# Minibinder mutants against a Helicobacter FkbM domain protein

The starting design is a 65-residue minibinder that rests a strand, two helices and a connecting loop against its target, a methyltransferase FkbM domain-containing protein from Helicobacter. All structures and binding outcomes here come from prediction, not from measurement.

Target: MQIRGGGGGIHLSNLFSLGVEVVEKFIDKHNIHELLEMCLYKDMDVFCIDIDGNDYYMMKLFLDSGFSPSIIVAEYNSTYGPDKSITIQYRDDFSYSLAHPTMLYYGVSVEAWRRLLGKYGYKFITCDSRGVNVFFAKVDRFEQEFLDNIKGLAYQENFYELRKFKLPNHERFKLIENMEFVEIS

Starting design: RAFIAMLALSDRVDPDDEESVAEGYKAFRSVLRPFSDISDEQIDLLFAGLYGRLPSDAKLRRLAR

Predicted starting complex, target first:
């Protein structure tokens, strides 16, 4: 399976000057539509998100708006562990540095990502080796045999958090277990 | 810091045009590098899955990593 953008035959170097957009901005449910209106394509090749908080809710709004990138890269919180399907309570003004002294209350578990993205036709590919991001692929954009043969890390602890706290994920989670979590089914 | 990145190659990699494959590969890796320490093999597999091939130049793949 190959994915081609609009306008065939244009030299690829011109496409890179036109086709890569990076936004560094505080994003909430009220202003995300401005970002989405700037997108020329709903089936872009790669979508990456790392906003240290409301990631679940912003991803859901993105997908509910009809976007279907071929590859999704999303930050996860390894402190939640491999099995819990949780995220934080949504807050417009969320800041992980203010939410809890440990800065461990943020974002989305790997399992919550699997459940959300699975509903939109995405297959889990891997965690990265530093335990920061997960990779998903849209199933209908790839040959099934290709997807079946990818080997990846089902789970990886965040290296920075392991060094800082010197605790595995289940012990780190105890530090924030009194916070309010939303279970994703 | 909140960070969102998007890659859309509207005149995407033409597998019959080696230069377009090489430029697409560079862009693909440059978008992913700030976000992950995913293995070079996995990145190459994802690129090949999307675009049907890798660049022929092995030096390019080493330099892009």
């Amino acid at each position: 399976m190959q994915i081609r953008g609009g306008g065939g035959g244009i030299h690829l170097s011109n496409l890179f000057s036109l086709g890569v957009e990076v936004v560094e901005k505080f994003i909430d449910k009220h202003n995300i539509h401005e970002l989405l209106e700037m997108c020329l394509y709903k089936d872009m090749d790669v979508f990456c998100i790392d906003i240290d908080g409301n990631d679940y809710y912003m991803m859901k709004l993105f997908l509910d708006s009809g976007f279907s990138p071929s590859i999704i890269v999303a930050e996860y919180n390894s402190t939640y562990g491999p099995d819990k399907s949780i995220t934080i309570q949504y807050r417009d003004d969320f800041s992980y540095s203010l939410a809890h002294p440990t800065m461990l209350y943020y974002g989305v578990s790997v399992e919550a990502w699997r459940r959300l993205l699975g509903k939109y036709g995405y297959k889990f590919i891997t965690c990265d080796s530093r335990g920061v991001n997960v990779f998903f692929a849209k199933v209908d954009r790839f040959e099934q045999e290709f997807l079946d043969n990818i080997k990846g890390l089902a789970y990886q602890e965040n290296f920075y958090e392991l060094r800082k706290f010197k605790l595995p994920n289940h012990e780190r989670f105890k530090l924030i277990e009194n916070m309010e979590f939303v279970e994703i089914s | 810091r909140a960070f969102i990145a998007m890659l859309a190659l509207s005149d995407r990699v033409d597998p019959d045009d080696e230069e377009s494959v090489a430029e697409g590969y560079k862009a693909f890796r440059s978008v992913l590098r700030p976000f992950s320490d995913i293995s070079d093999e996995q990145i190459d597999l994802l690129f090949a899955g999307l675009y049907g091939r890798l660049p022929s130049d092995a030096k390019l793949r080493r330099l892009a990593r």

The binder's strand pairs with the target backbone between Asp45 and Asp50, while its Ile4 and Met6 lie against target Leu35 and Phe47. In the loop, binder Asp37 forms a salt bridge with target Arg130. The second helix covers target Ile71, Phe142 and Phe146. Each mutant is made from, and compared with, the best design so far.

Mutant 1. With isoleucine 4 to histidine and methionine 6 to isoleucine, the binder's predicted hold on the target loosens. Both original side chains sit on hydrophobic target residues, including Leu35 and Phe47. The mutant cannot be placed reliably, so its contacts offer no explanation. It is dropped.

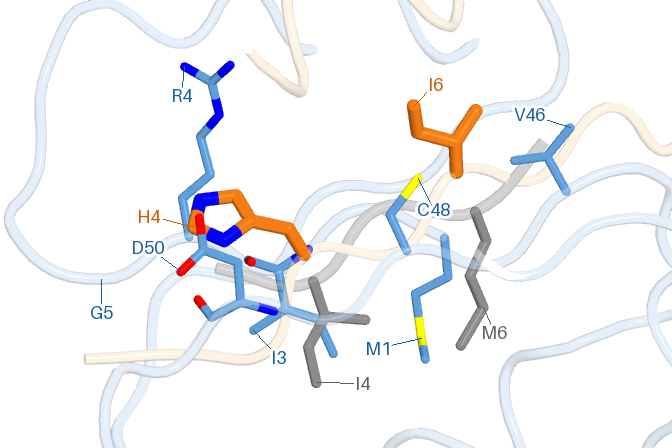
Isoleucine 4 to histidine and methionine 6 to isoleucine near target Ile3, Val46 and Cys48, with old side chains gray, new ones orange and target residues blue. Throughout, dashed lines are the polar contacts of just the one model drawn; the discussion ignores those that don't recur across predictions.

Mutant 2. Per the model, methionine 6 to isoleucine with glutamine 42 to methionine probably boosts affinity. The binder shifts, and its Ile6 keeps target Met44 and Phe47 but leaves Leu35 and Cys39. Binder position 42 trades a hydrogen bond to the backbone of target Lys151 for packing on Thr126 and Ile150, which may suit a nonpolar side chain. Neither mutation can be credited alone, and both are carried forward.

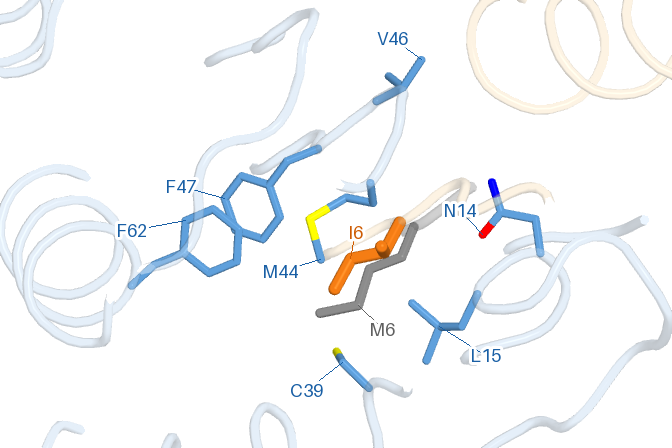
Methionine 6 to isoleucine, with target Cys39, Met44 and Phe47.

Mutant 3. With alanine 2 to phenylalanine introduced, predicted affinity holds about steady. The ring keeps alanine's contact with target Ile51 and also reaches Asp52, a charged partner that presumably offers it little. Alanine stays.

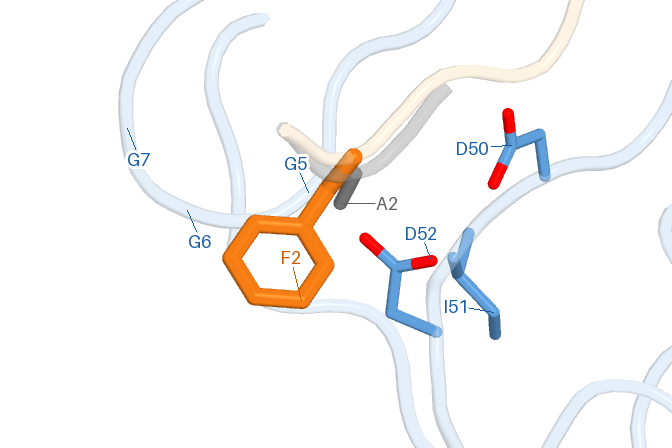
Alanine 2 to phenylalanine, with target Ile51 and Asp52.

Mutant 4. With methionine 42 to threonine, the modelled hold is essentially unchanged. The shorter side chain loses target Thr126 but keeps Ile150, and binder Leu45 and Leu46 also come to touch Ile150, perhaps compensating. Methionine is retained.

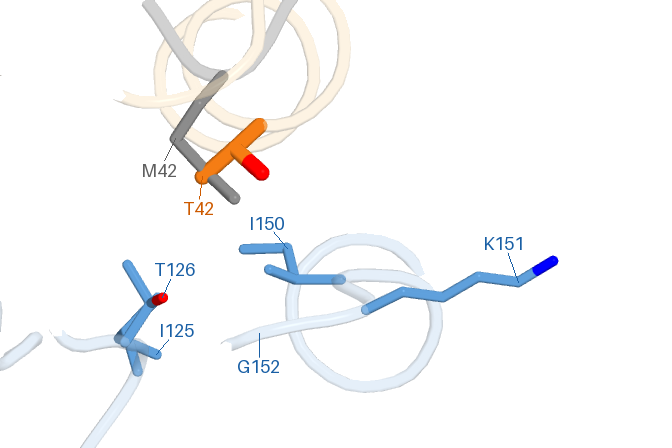
Methionine 42 to threonine, with target Thr126 and Ile150.

Mutant 5. Per the model, combining alanine 5 to tyrosine, valine 31 to glutamine and isoleucine 38 to tyrosine probably lowers affinity sharply. The original residues meet target Cys48, Val46 and Phe135, respectively. Added bulk or polarity could disturb these sites, but no dependable pose emerges to show it. None is kept.

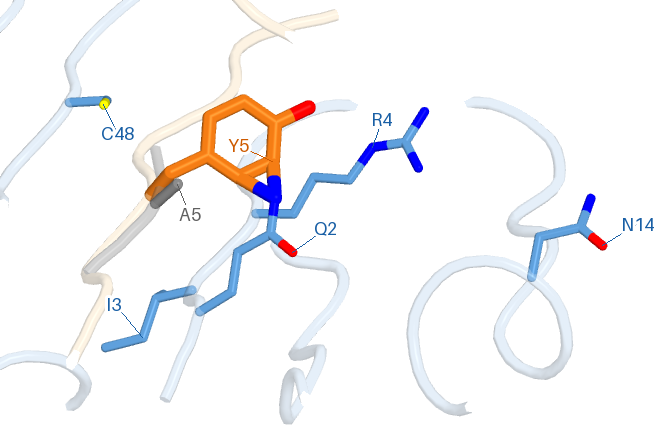
Alanine 5 to tyrosine, with target Gln2 and Cys48.

Mutant 6. With serine 10 to asparagine introduced, predicted affinity rises. The serine only grazes target Phe16, whereas the asparagine lies against target Tyr41. Its longer amide side chain seems to give this loop position a real partner. This becomes the best design so far.

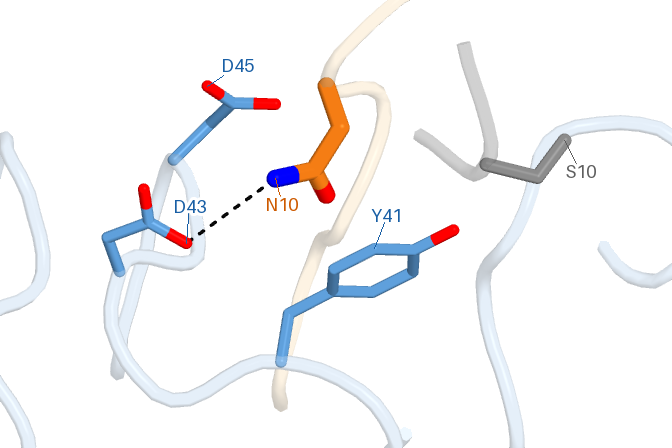
Serine 10 to asparagine near target Tyr41, Asp43 and Asp45, with the old binder laid onto the new pose.

Mutant 7. With isoleucine 4 to tryptophan, arginine 12 to isoleucine and isoleucine 38 to lysine, the predicted hold loosens greatly. The tryptophan reaches target Ile27, Leu35 and Met58, but the binder moves and its Phe3 no longer pairs with target Asp50. Binder position 12 loses a hydrogen bond to the backbone of target Ser17, and position 38 leaves target Phe135, an unlikely partner to favor a charge. The mutant is discarded.

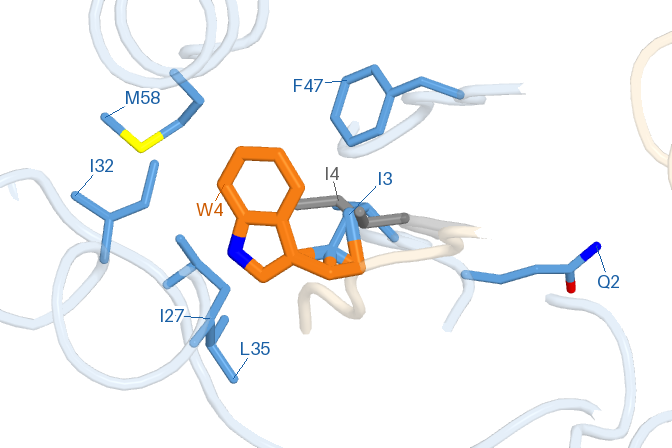
Isoleucine 4 to tryptophan, with target Ile27, Leu35 and Met58.

Mutant 8. Per the model, leucine 7 to asparagine, alanine 27 to leucine and phenylalanine 35 to methionine together probably cut affinity substantially. Binder position 7 gives up its backbone bonds to target Asp45 and Val46, and position 27 now only brushes target Leu18. Binder Met35 keeps target Cys48 and Asn133 but loses Asp50. Weakened strand pairing is a plausible cause, and all three are dropped.

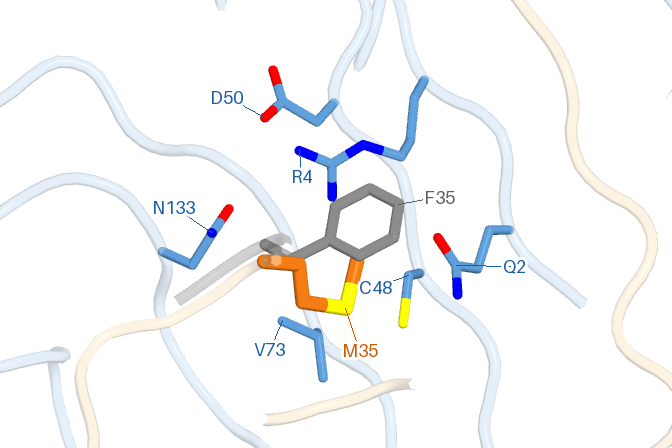
Phenylalanine 35 to methionine, with target Cys48, Asp50 and Asn133.

Mutant 9. With isoleucine 4 to histidine introduced alone, predicted affinity falls. The isoleucine pairs with the backbone of target Ile3 and packs against Phe47 and Ile49. Histidine hardly engages the target, and the neighboring backbone bond to target Asp50 goes too. In this pose, the polar ring appears to be a poor substitute, and isoleucine stays.

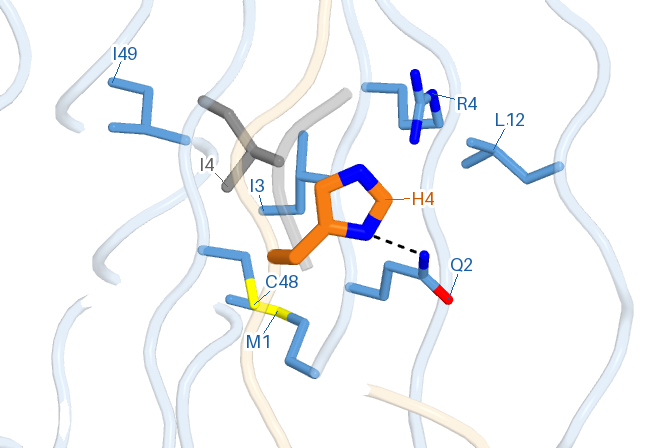
Isoleucine 4 to histidine, with target Ile3, Arg4 and Ile49.

Mutant 10. With alanine 5 to arginine, valine 31 to leucine and proline 34 to phenylalanine, the predicted hold tightens. Binder Arg5 forms a salt bridge with target Glu24, and its backbone partner moves from target Cys48 to Asp50. The strand thus slips register, and it now also pairs with the target strand from Glu21 to Ile27. Binder Leu31 adds target Cys48 to its contacts with Val20 and Val46. Where proline had no lasting partner, binder Phe34 meets hydrophobic target Ile10, Leu12 and Leu15. All three are carried forward, with their separate contributions unknown.

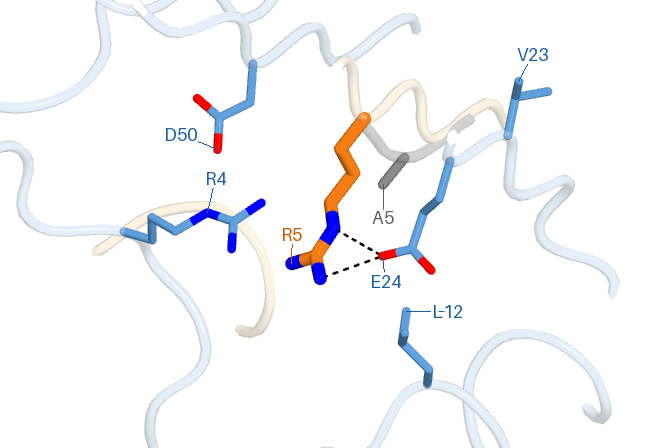
Alanine 5 to arginine near target Glu24 and Asp50, with the old binder laid onto the new pose.

Mutant 11. Per the model, leucine 7 to methionine with isoleucine 38 to methionine probably lowers affinity steeply. Binder position 7 keeps target Val22 and Cys48 but loses Val20, while position 38 stays on target Phe135. Binder Phe35 also leaves target Ile49 and Asp50. Branched side chains may fit more snugly than flexible methionine, though these changes hardly explain so large a drop. Neither is kept.

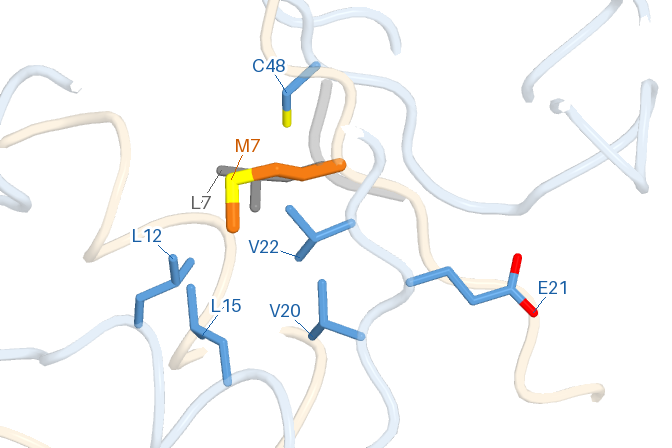
Leucine 7 to methionine, with target Val20, Val22 and Cys48.

Mutant 12. With arginine 1 to serine and isoleucine 4 to histidine introduced, predicted affinity stays about level. The serine exchanges packing on target Phe26 for hydrogen bonds to Asp52. The histidine loses target Leu35 and Ile49 but hydrogen bonds to the backbone of Ile27 and Ile51. The pair is not adopted.

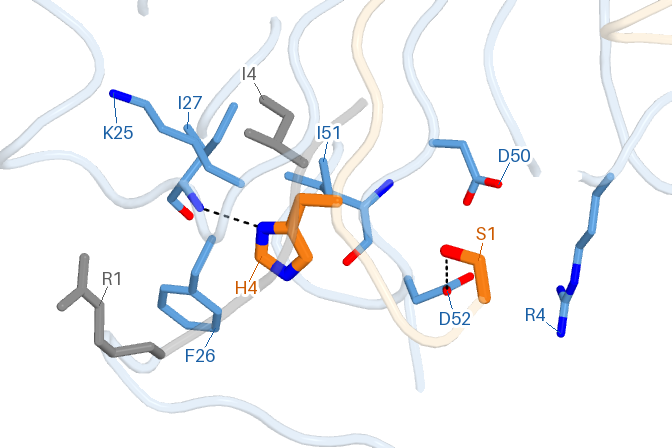
Arginine 1 to serine and isoleucine 4 to histidine, with target Phe26, Ile27, Ile51 and Asp52.

Mutant 13. With isoleucine 4 to histidine alone, the modelled hold barely changes. Histidine again bonds to the backbone of target Ile27 and Ile51. The shifted strand apparently gives it polar partners that it lacks in mutant 9, offsetting the lost packing. Isoleucine remains.

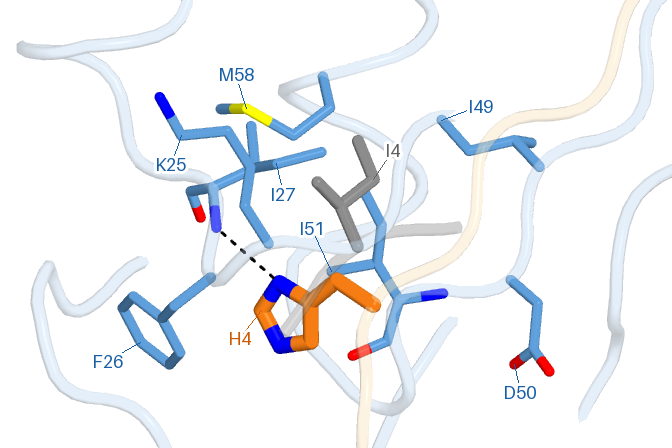
Isoleucine 4 to histidine, with target Lys25, Ile27 and Ile51.

Mutant 14. Per the model, lysine 26 to arginine with leucine 45 to phenylalanine probably does not alter affinity much. The phenylalanine extends from target Ile150 to Phe146 and Asn149, but the arginine eases off target Leu18, and binder Met42 loses target Ile150. Gains and losses may cancel, and neither mutation is kept.

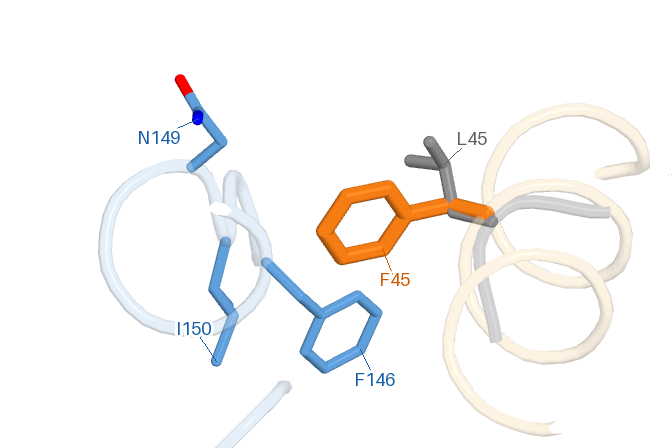
Leucine 45 to phenylalanine, with target Phe146, Asn149 and Ile150.

Mutant 15. With alanine 2 to proline, alanine 27 to proline and serine 36 to tyrosine introduced, predicted affinity falls a long way. Proline has no backbone NH, which likely explains why binder position 2 stops pairing with target Ile27. The other proline may strain the first helix, and scarcely reaches target Leu18. The tyrosine gains packing on target Cys48 and Val73 but forfeits serine's hydrogen bond to Asp128. All are dropped.

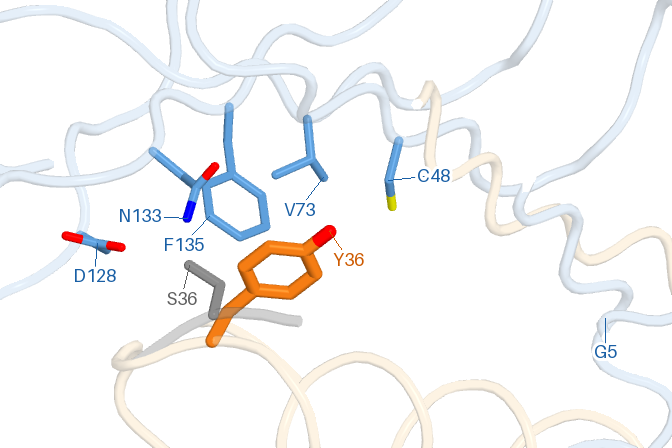
Serine 36 to tyrosine, with target Cys48, Val73 and Asp128.

Mutant 16. With arginine 1 to tryptophan, phenylalanine 35 to tyrosine and leucine 46 to alanine, the predicted hold loosens considerably. The binder shifts, and its first residue moves from target Phe26 to Arg4 and Gly7. The tyrosine keeps phenylalanine's packing and adds hydrogen bonds to the backbone of target Ile49 and Asp50. Alanine seems too short to replace leucine against target Ile71 and Phe135. The mutant is set aside.

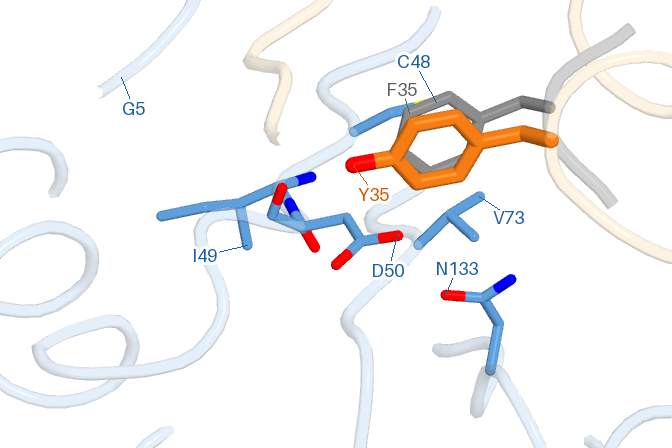
Phenylalanine 35 to tyrosine, with target Ile49, Asp50 and Val73.

Mutant 17. Per the model, arginine 5 to aspartate, phenylalanine 28 to asparagine and leucine 50 to glutamate together probably lower affinity markedly. The pose changes and the salt bridge to target Glu24 disappears. Binder Asn28 hydrogen bonds to target Asp45 but loses Ile71, and binder Glu50 brings a like charge close to target Asp45. Repulsion and reduced hydrophobic packing could both contribute. None is kept.

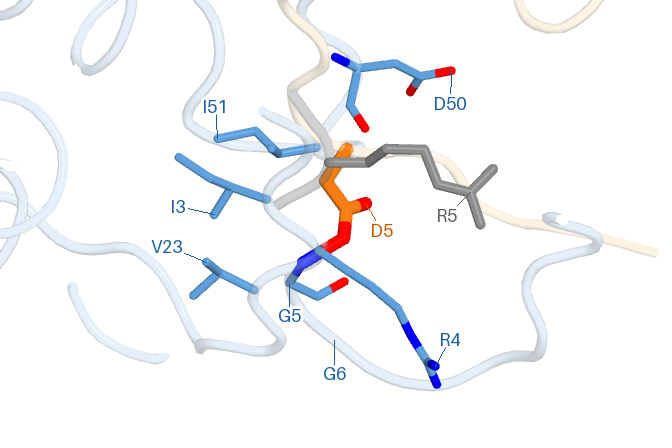
Arginine 5 to aspartate, with target Asp50 and Ile51.

Mutant 18. With arginine 1 to serine introduced alone, predicted affinity holds roughly steady. Serine still touches target Phe26 and adds a backbone bond to Asp92, suggesting that the long charged side chain is dispensable. Arginine stays.

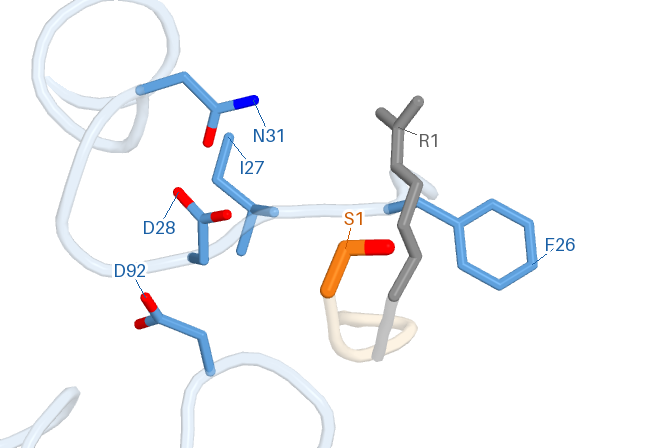
Arginine 1 to serine, with target Phe26 and Asp92.

The best design overall is mutant 10, which also carries the mutations of mutants 2 and 6. It is predicted to bind far better than the start, and its interface is modelled with confidence.

Final design: RAFIRILALNDRVDPDDEESVAEGYKAFRSLLRFFSDISDEMIDLLFAGLYGRLPSDAKLRRLAR

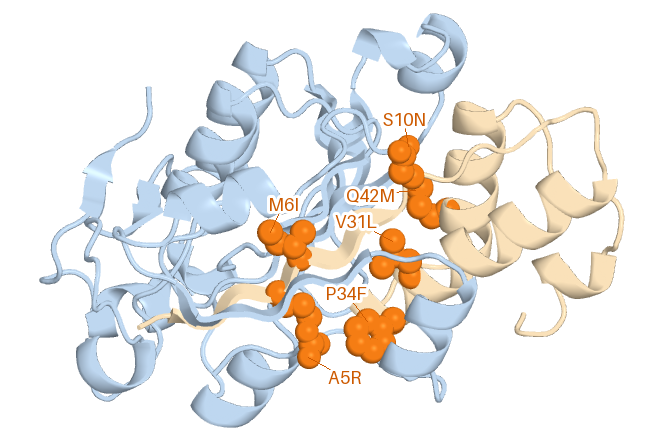
The final complex, with the target pale blue, the binder pale orange and side chains that differ from the start as orange spheres.

For this target, the predictions favor a binder strand that pairs on both edges, with target Glu21 to Ile27 and Asp45 to Asp50. Branched hydrophobic side chains suit binder positions 4, 6 and 7, although position 4 accepts histidine in the final register. Binder Asn10 against target Tyr41 is the one gain traced to a single mutation.

The favored design also places binder Phe28, Leu31, Phe34 and Phe35 over target Val46, Cys48 and the patch around Leu12, and binder Ile38 and Leu46 on target Phe135. Its charges are complementary, with binder Arg5 facing target Glu24 and binder Asp37 facing target Arg130. Binder positions 1, 42 and 45 appear tolerant.

The predictions disfavor proline in the strand or first helix, acidic side chains near target Glu24 or Asp45, and smaller or polar replacements at the hydrophobic contacts of binder positions 7, 28, 38 and 46. These cautions come from combined mutations, so each is tentative.